Student: The target is RuvC, the bacterial enzyme that cuts Holliday junctions, and the binder is a 68-residue minibinder.

Target sequence: MPTSKSTSRVILGIDPGYADTGYGVIERTRSSVRYITCGTISTKKNMPFGDRLVSLADAFDTLIRKYSPAVIAVEKIFFAQNQKTAIDVAQARGIIIMYTARQALPLMEFTPLQVKQRLTAYGHADKRQVARMVMTLLRLRTLKEKNDAIDALAVALCASFERSIIG

Starting binder: DKMVKEQMEEQKELIKTMNVKDLKYSVKNIRELVEITVNKYFKELYKLLFKEYTEEYKKKLPEYLKNN

The two are predicted to dock like this:
């Protein structure tokens, strides 16, 4: 019979990409959402294929160990056909999904449309509108990180609205 | 909060670039977000955003109706 307050839950958001995979880490309680960190996992395009996958997997595993997330939130590949290759993005996403399952962690997926609508109420929001809302919700004045990191924070924020995460 | 007001003014400027059809859609969506959001800080932000979308929609609607 615990007499303590409810614990916080860490959400790790992932924006899978070919050369760069964005990550964002936030902490959710019943009353607050707090920014922890964000960044990118970068791999070289001329690296042997298997080495790139190992590098991504190792970096993702490091993030899980460091931040002990209660849930992984990932952007769903939906309209990546006009980027470098949809196959490369799907491979990065596959690594994220596989490791999430290996750790028995819940996975939440959001389309780009869902992210835009959930954060800005505007499904055709451009990335400036999304980034501004991310910074406002997380009370950030500046963020020097790449767009991939900001997009990953946006995905993490979408997951923070889900009542199933909040105990 | 002073930081929140400054960032919401930036959002207001971005909202001014939206057309009437998108504004109508966003007013509907943000109303739903206000209703379902439990976090008090987020709910306050969404109420402010609802006000901004609604004001811009009302501002642009007469011109849109005149031309359509």
């Amino acid at each position: 019979m615990p007499t303590s307050k409810s614990t916080s839950r860490v959400i790790l958001g992932i924006d899978p990409g070919y050369a760069d995979t964005g990550y964002g880490v936030i902490e959710r309680t019943r009353s607050s959402v707090r920014y922890i960190t964000c960044g990118t996992i970068s791999t070289k395009k001329n690296m042997p294929f298997g080495d790139r996958l190992v590098s991504l997997a190792d970096a993702f595993d490091t993030l899980i160990r460091k931040y002990s997330p209660a849930v992984i939130a990932v952007e769903k590949i939906f309209f990546a056909q006009n980027q470098k290759t949809a196959i490369d993005v799907a491979q990065a996403r596959g690594i994220i999904i596989m490791y999430t399952a290996r750790q028995a962690l819940p996975l939440m997926e959001f389309t780009p449309l869902q992210v835009k609508q959930r954060l800005t109420a505007y499904g055709h929001a451009d990335k400036r509108q999304v980034a501004r809302m991310v910074m406002t919700l997380l009370r950030l004045r500046t963020l020097k990180e790449k767009n991939d990191a900001i997009d990953a924070l946006a995905v993490a924020l979408c997951a923070s609205f889900e009542r199933s995460i909040i105990g | 909060d002073k930081m929140v007001k400054e960032q919401m003014e930036e959002q207001k400027e971005l909202i001014k670039t939206m057309n009437v059809k998108d504004l109508k859609y966003s007013v509907k969506n943000i109303r739903e977000l206000v209703e379902i959001t439990v976090n008090k800080y987020f709910k306050e932000l969404y109420k402010l955003l609802f006000k901004e979308y609604t004001e811009e929609y009302k501002k642009k609607l007469p011109e849109y109706l005149k031309n359509n």

Where does the binder sit?

Tutor: Its three helices meet a mostly helical surface of RuvC, running from Gln117 to Arg141 and taking in Leu157 and Phe161, with the target's Arg28 to Val33 alongside. Every structure and binding effect here is a computed prediction, not a measurement. Each variant is compared with the template, meaning the best design so far.

Student: Should D22L go into affinity maturation?

Tutor: No; it is predicted to undermine binding severely. Asp22, in binder helix 2, lies against the target's Tyr122 and hydrogen-bonds to it. A leucine side chain cannot make that bond, which may be why the variant has no reliable placement.

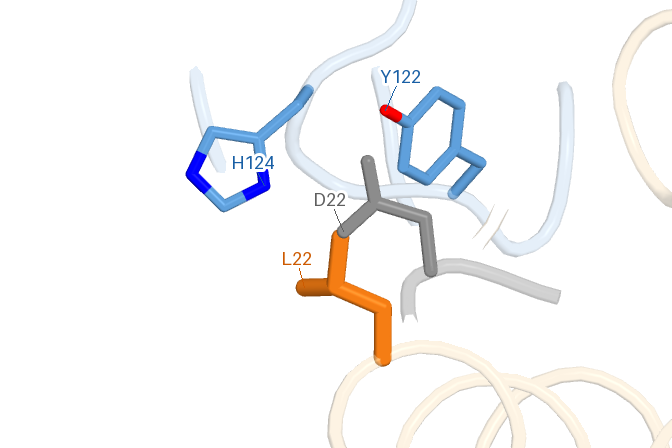
D22L beside target Tyr122 and His124, with the old side chain gray, the new one orange and target residues blue. Here and below, any dashes link polar atoms that lie close in one sampled model; the text follows the consensus of the predictions, so the two can differ.

Student: Does M18L reduce the binder's hold on the target?

Tutor: Yes, the predicted hold is greatly reduced. Met18, in a binder loop, also rests on target Tyr122. Branched leucine may fit less well than a long, flexible chain, though its position is uncertain.

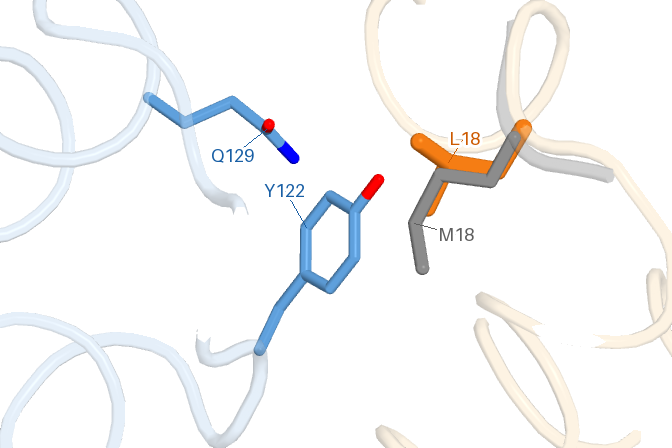
M18L laid onto the template's pose, near target Tyr122 and Gln129.

Student: Is the Q7R variant a downgrade from the template?

Tutor: Yes, a large predicted downgrade. Gln7, in binder helix 1, touches target Thr136 and hydrogen-bonds to the backbone of Leu140. The variant has no dependable pose; perhaps a positive charge is unwelcome between the target's Arg132 and Arg141.

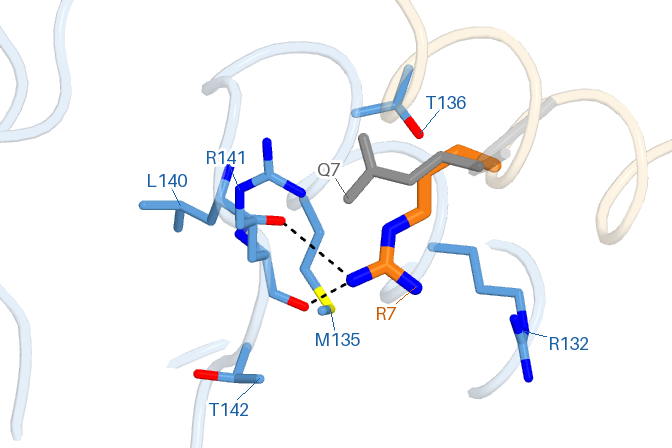
Q7R among target Arg132, Thr136, Leu140 and Arg141.

Student: Should F42Q be carried forward?

Tutor: No; it is expected to weaken binding. Phe42, in binder helix 3, nestles among the target's Val33, Leu137, Leu157 and Phe161. Polar glutamine probably suits this hydrophobic patch poorly, and the binder's placement becomes doubtful.

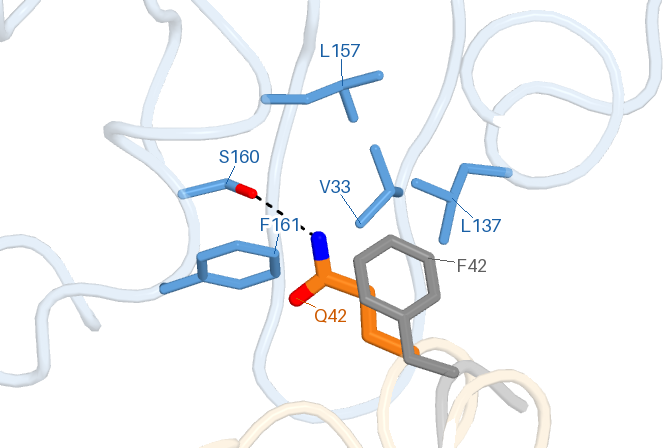
F42Q with target Val33, Leu137, Leu157 and Phe161.

Student: Does L45K loosen the hold?

Tutor: Yes, the modelled hold is much weaker, with no clear docking. Leu45, in binder helix 3, covers target Thr136 and Leu137. Lysine would probably have to bury its charge there, which is costly.

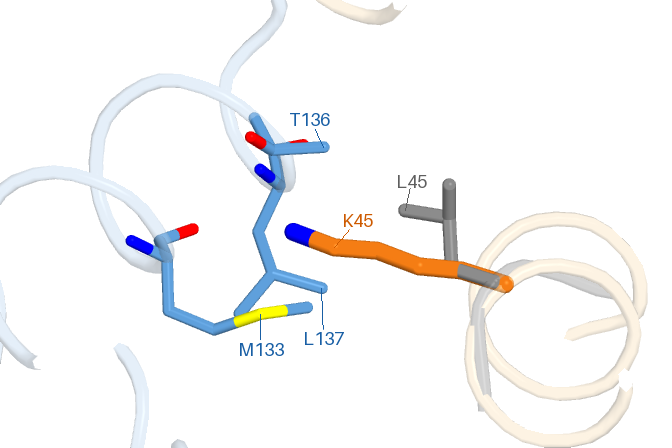
L45K laid onto the template's pose, facing target Met133, Thr136 and Leu137.

Student: Would you count Y53H as a downgrade?

Tutor: Yes, a steep one in the prediction. Tyr53, further along binder helix 3, hydrogen-bonds to the backbone of target Thr120. Shorter histidine might not fill the same space, but the variant's pose is too uncertain to identify the cause.

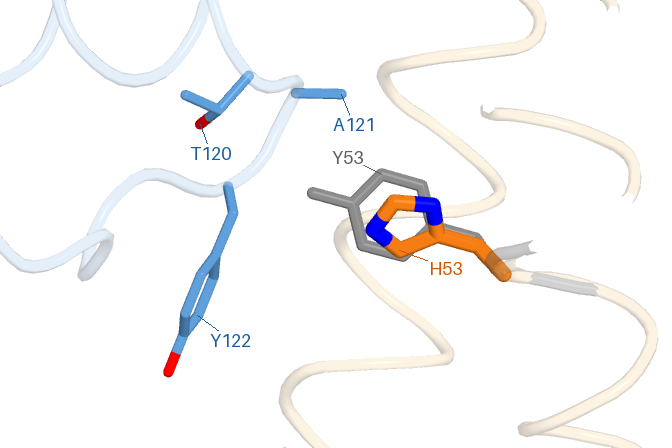
Y53H laid onto the template's pose, by target Thr120, Ala121 and Tyr122.

Student: Does L33A belong in affinity maturation?

Tutor: No; computed binding falls sharply. Leu33, in binder helix 2, leans on target Arg118 and Ala121. Alanine removes most of that nonpolar surface, plausibly leaving a gap, and no convincing complex emerges.

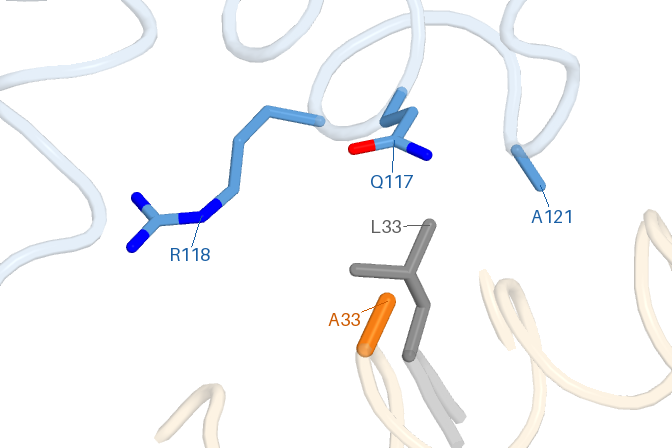
L33A opposite target Gln117, Arg118 and Ala121.

Student: Does Q11R weaken the grip?

Tutor: No, the predicted grip is about the same. In binder helix 1, Gln11 hydrogen-bonds to the backbone of target Gln129, whereas Arg11 lies against Thr120 and bonds to its backbone. The binder's Met3 and Gln7 pick up target Met135 and Met133 respectively, while its Leu33 leaves Ala121. These shifts may cancel out, and the starting design remains the template.

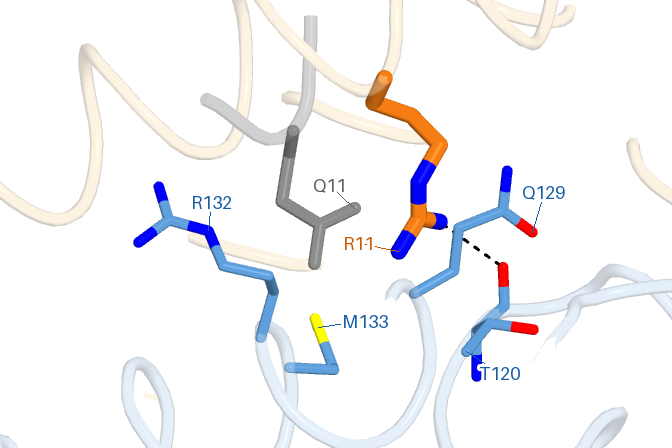
Q11R with target Thr120, Gln129, Arg132 and Met133.

Student: Is Y41V a step down?

Tutor: Yes, a predicted step down. Tyr41, in binder helix 3, hydrogen-bonds to the backbone of target Thr136 and lies across Leu137 and Arg139. With valine the binder cannot be placed reliably, so this template may depend on those contacts. Valine also tends to suit helices poorly.

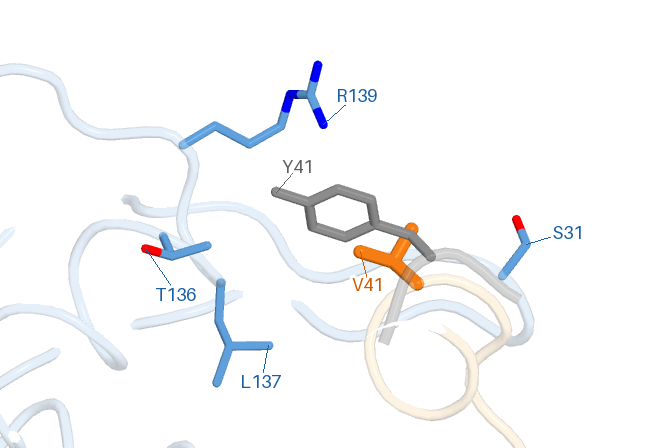
Y41V near target Thr136, Leu137 and Arg139.

Student: Should N39D be carried forward?

Tutor: Yes; it is predicted to boost binding greatly. Asn39, in a binder loop, hydrogen-bonds to the backbone of target Ser31. Aspartate instead sits against Ser32 and bonds to the backbone of Val33. Elsewhere, the binder's Met3, Gln7 and Ile36 gain contact with target Met135, Met133 and Phe161 respectively. A carboxylate accepts hydrogen bonds well and may suit this arginine-rich region, helping to seat the whole binder. This variant becomes the template.

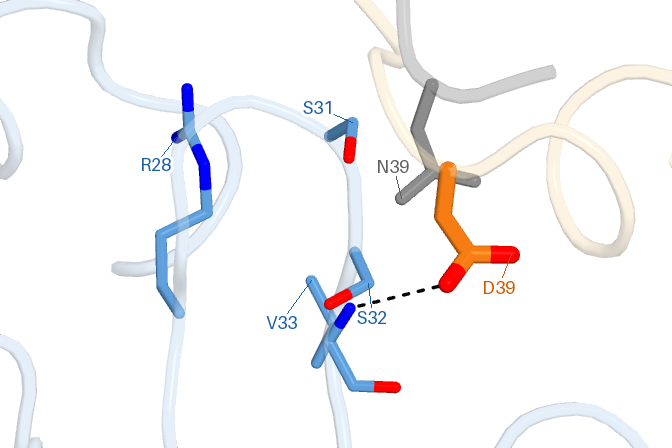
N39D beside target Arg28, Ser31, Ser32 and Val33.

Student: Does I30A reduce the hold?

Tutor: No, the modelled hold becomes firmer. Ile30, in binder helix 2, presses on target Ala121, which alanine only grazes, and the binder's Leu49 now reaches target Thr120. Less bulk may let neighbouring residues settle against that stretch. I30A joins N39D in the template.

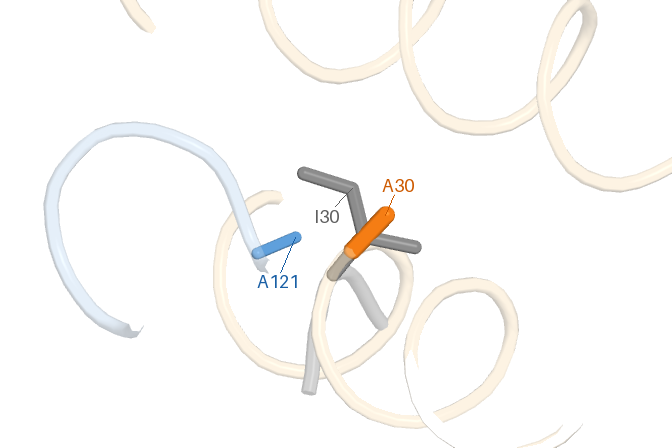
I30A opposite target Ala121.

Student: Is Q7L a downgrade?

Tutor: No, a predicted upgrade. In this template the binder's Gln7 just rests on target Thr136, while leucine spans Arg132, Met133 and Thr136. Binder Tyr46 also gains target Leu119 and Met133, although binder Tyr25 loses its hydrogen bond to Gln117. The spot seems to prefer a nonpolar side chain, which fits the Q7R result too. Q7L enters the template.

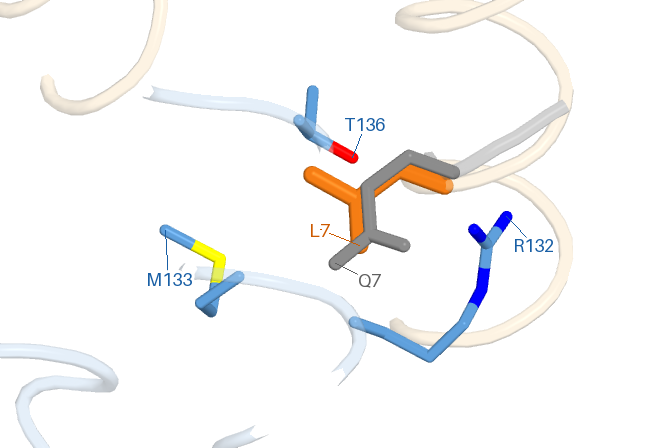
Q7L with target Arg132, Met133 and Thr136.

Student: Should M3Q go into affinity maturation?

Tutor: It is optional; predicted binding hardly moves. Met3, in binder helix 1, touches target Met135, Thr136 and Arg139 through Arg141. Glutamine stays against Thr136 and Arg141 and hydrogen-bonds to the backbones of Met135 and Leu140, apparently an even trade. The template keeps methionine.

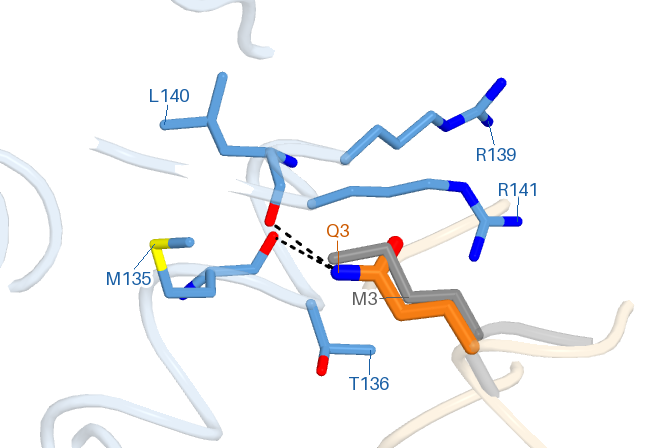
M3Q among target Met135, Thr136, Arg139, Leu140 and Arg141.

Student: Does V4M loosen the grip?

Tutor: No, the computed grip is essentially unaffected. At this position in binder helix 1, either side chain only skims target Thr136. The binder's Tyr41 loses its hydrogen bond to that residue's backbone at no evident cost. Valine stays.

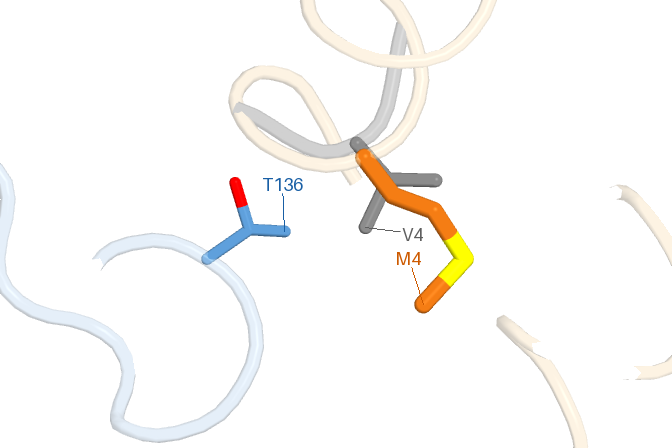
V4M near target Thr136.

Student: Should V38Q be considered a downgrade?

Tutor: No, it is predicted to be a lateral move. Val38, in a binder loop, meets target Arg28, Arg30 and Ser31, while glutamine hardly engages them. That packing seems to add little, and the template is unchanged.

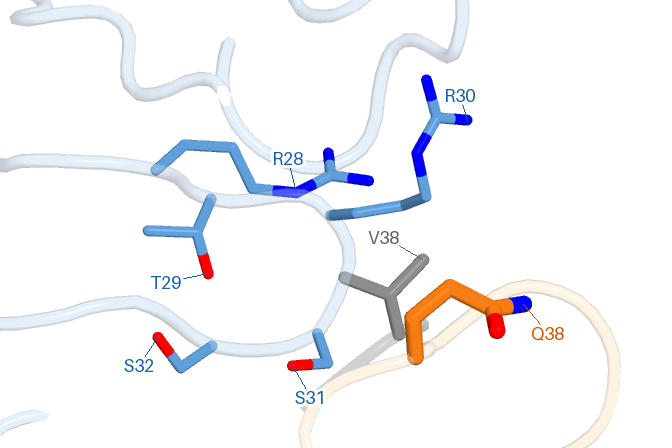
V38Q alongside target Arg28 through Ser32.

Student: Is Y41S worth including?

Tutor: It is optional; modelled binding is much the same, and the template retains tyrosine. Serine gives up the bond to target Thr136 and the contact with Leu137, and merely brushes Arg139. Those contacts look dispensable now. Y41V may do worse because its template has less support elsewhere, but side chain and template both differ, so the cause is unresolved.

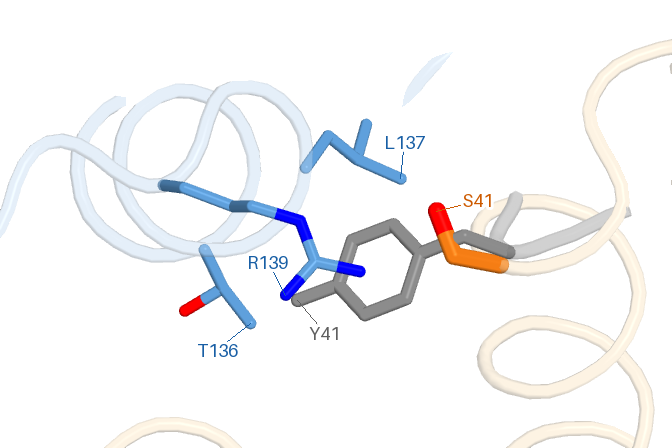
Y41S near target Thr136, Leu137 and Arg139.

Student: Does M18R reduce the hold?

Tutor: No, the expected hold is about equal, and methionine stays. Arginine lies against target Tyr122 as methionine does. Both are long and flexible, which could explain the contrast with M18L, though this template may simply be more forgiving. Binder Tyr46 loses touch with target Leu119 without apparent harm.

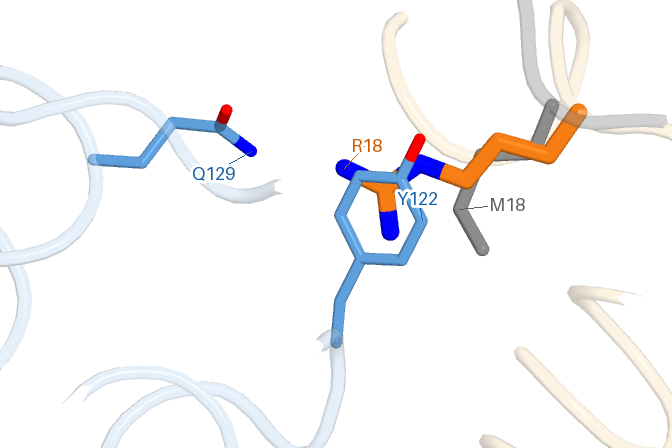
M18R near target Tyr122 and Gln129.

Student: Is Y53L a step down from the template?

Tutor: No, a sideways step in the prediction, so tyrosine remains. Leucine loses the bond to target Thr120 and most of the contact with Ala121. Binder Tyr46 also loses its bond to the backbone of target Arg118 and its contact with Met133, while binder Ile36 gains contact with Phe161, possibly compensating. The Thr120 bond thus seems unnecessary here, and the Y53H result could reflect either histidine itself or the different template.

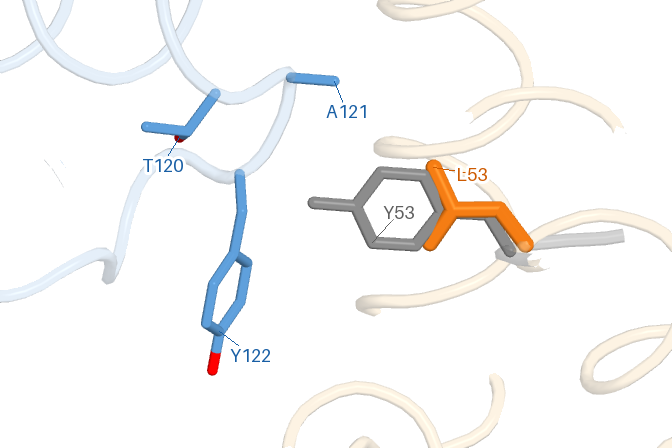
Y53L by target Thr120, Ala121 and Tyr122.

Student: Which design ranks best overall?

Tutor: The one carrying the substitutions Q7L, I30A and N39D. Its predicted binding is far better than the starting design's, and its interface is modelled with confidence.

Its sequence: DKMVKELMEEQKELIKTMNVKDLKYSVKNARELVEITVDKYFKELYKLLFKEYTEEYKKKLPEYLKNN

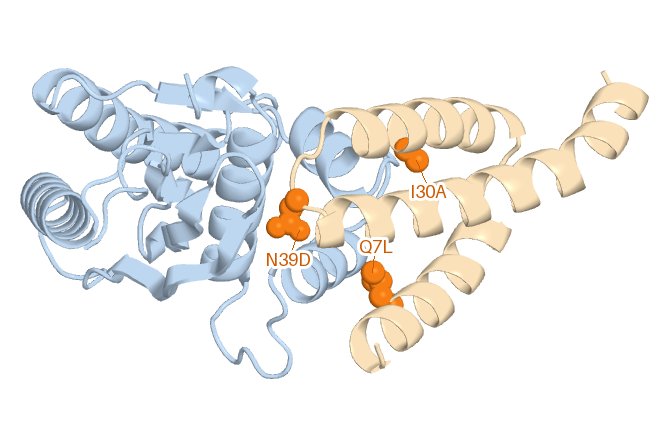
The final complex, with the target pale blue, the binder pale orange and the side chains that differ from the start as orange spheres.

Student: So what does this target want from a binder?

Tutor: The predictions favor a hydrophobic centre with well-placed polar groups around it. On the binder, that means Phe42 in the patch around target Val33 and Phe161, Leu7 and Leu45 along the target helix bearing Met133 and Thr136, and Leu33 against target Arg118 and Ala121. They also favor aspartate at binder position 39 for the backbone of target Val33, aspartate at 22 beside target Tyr122, and small alanine at 30.

They disfavor arginine at binder position 7, lysine at 45, glutamine at 42, leucine at 22 and alanine at 33, all judged in the starting design. Positions 3, 4, 11 and 38 tolerate the alternatives tried. Positions 18, 41 and 53 each suffer from one substitution in the starting design and accept another in the improved one, so the cautious choice is to keep Met18, Tyr41 and Tyr53 unless the rest of the interface is well supported.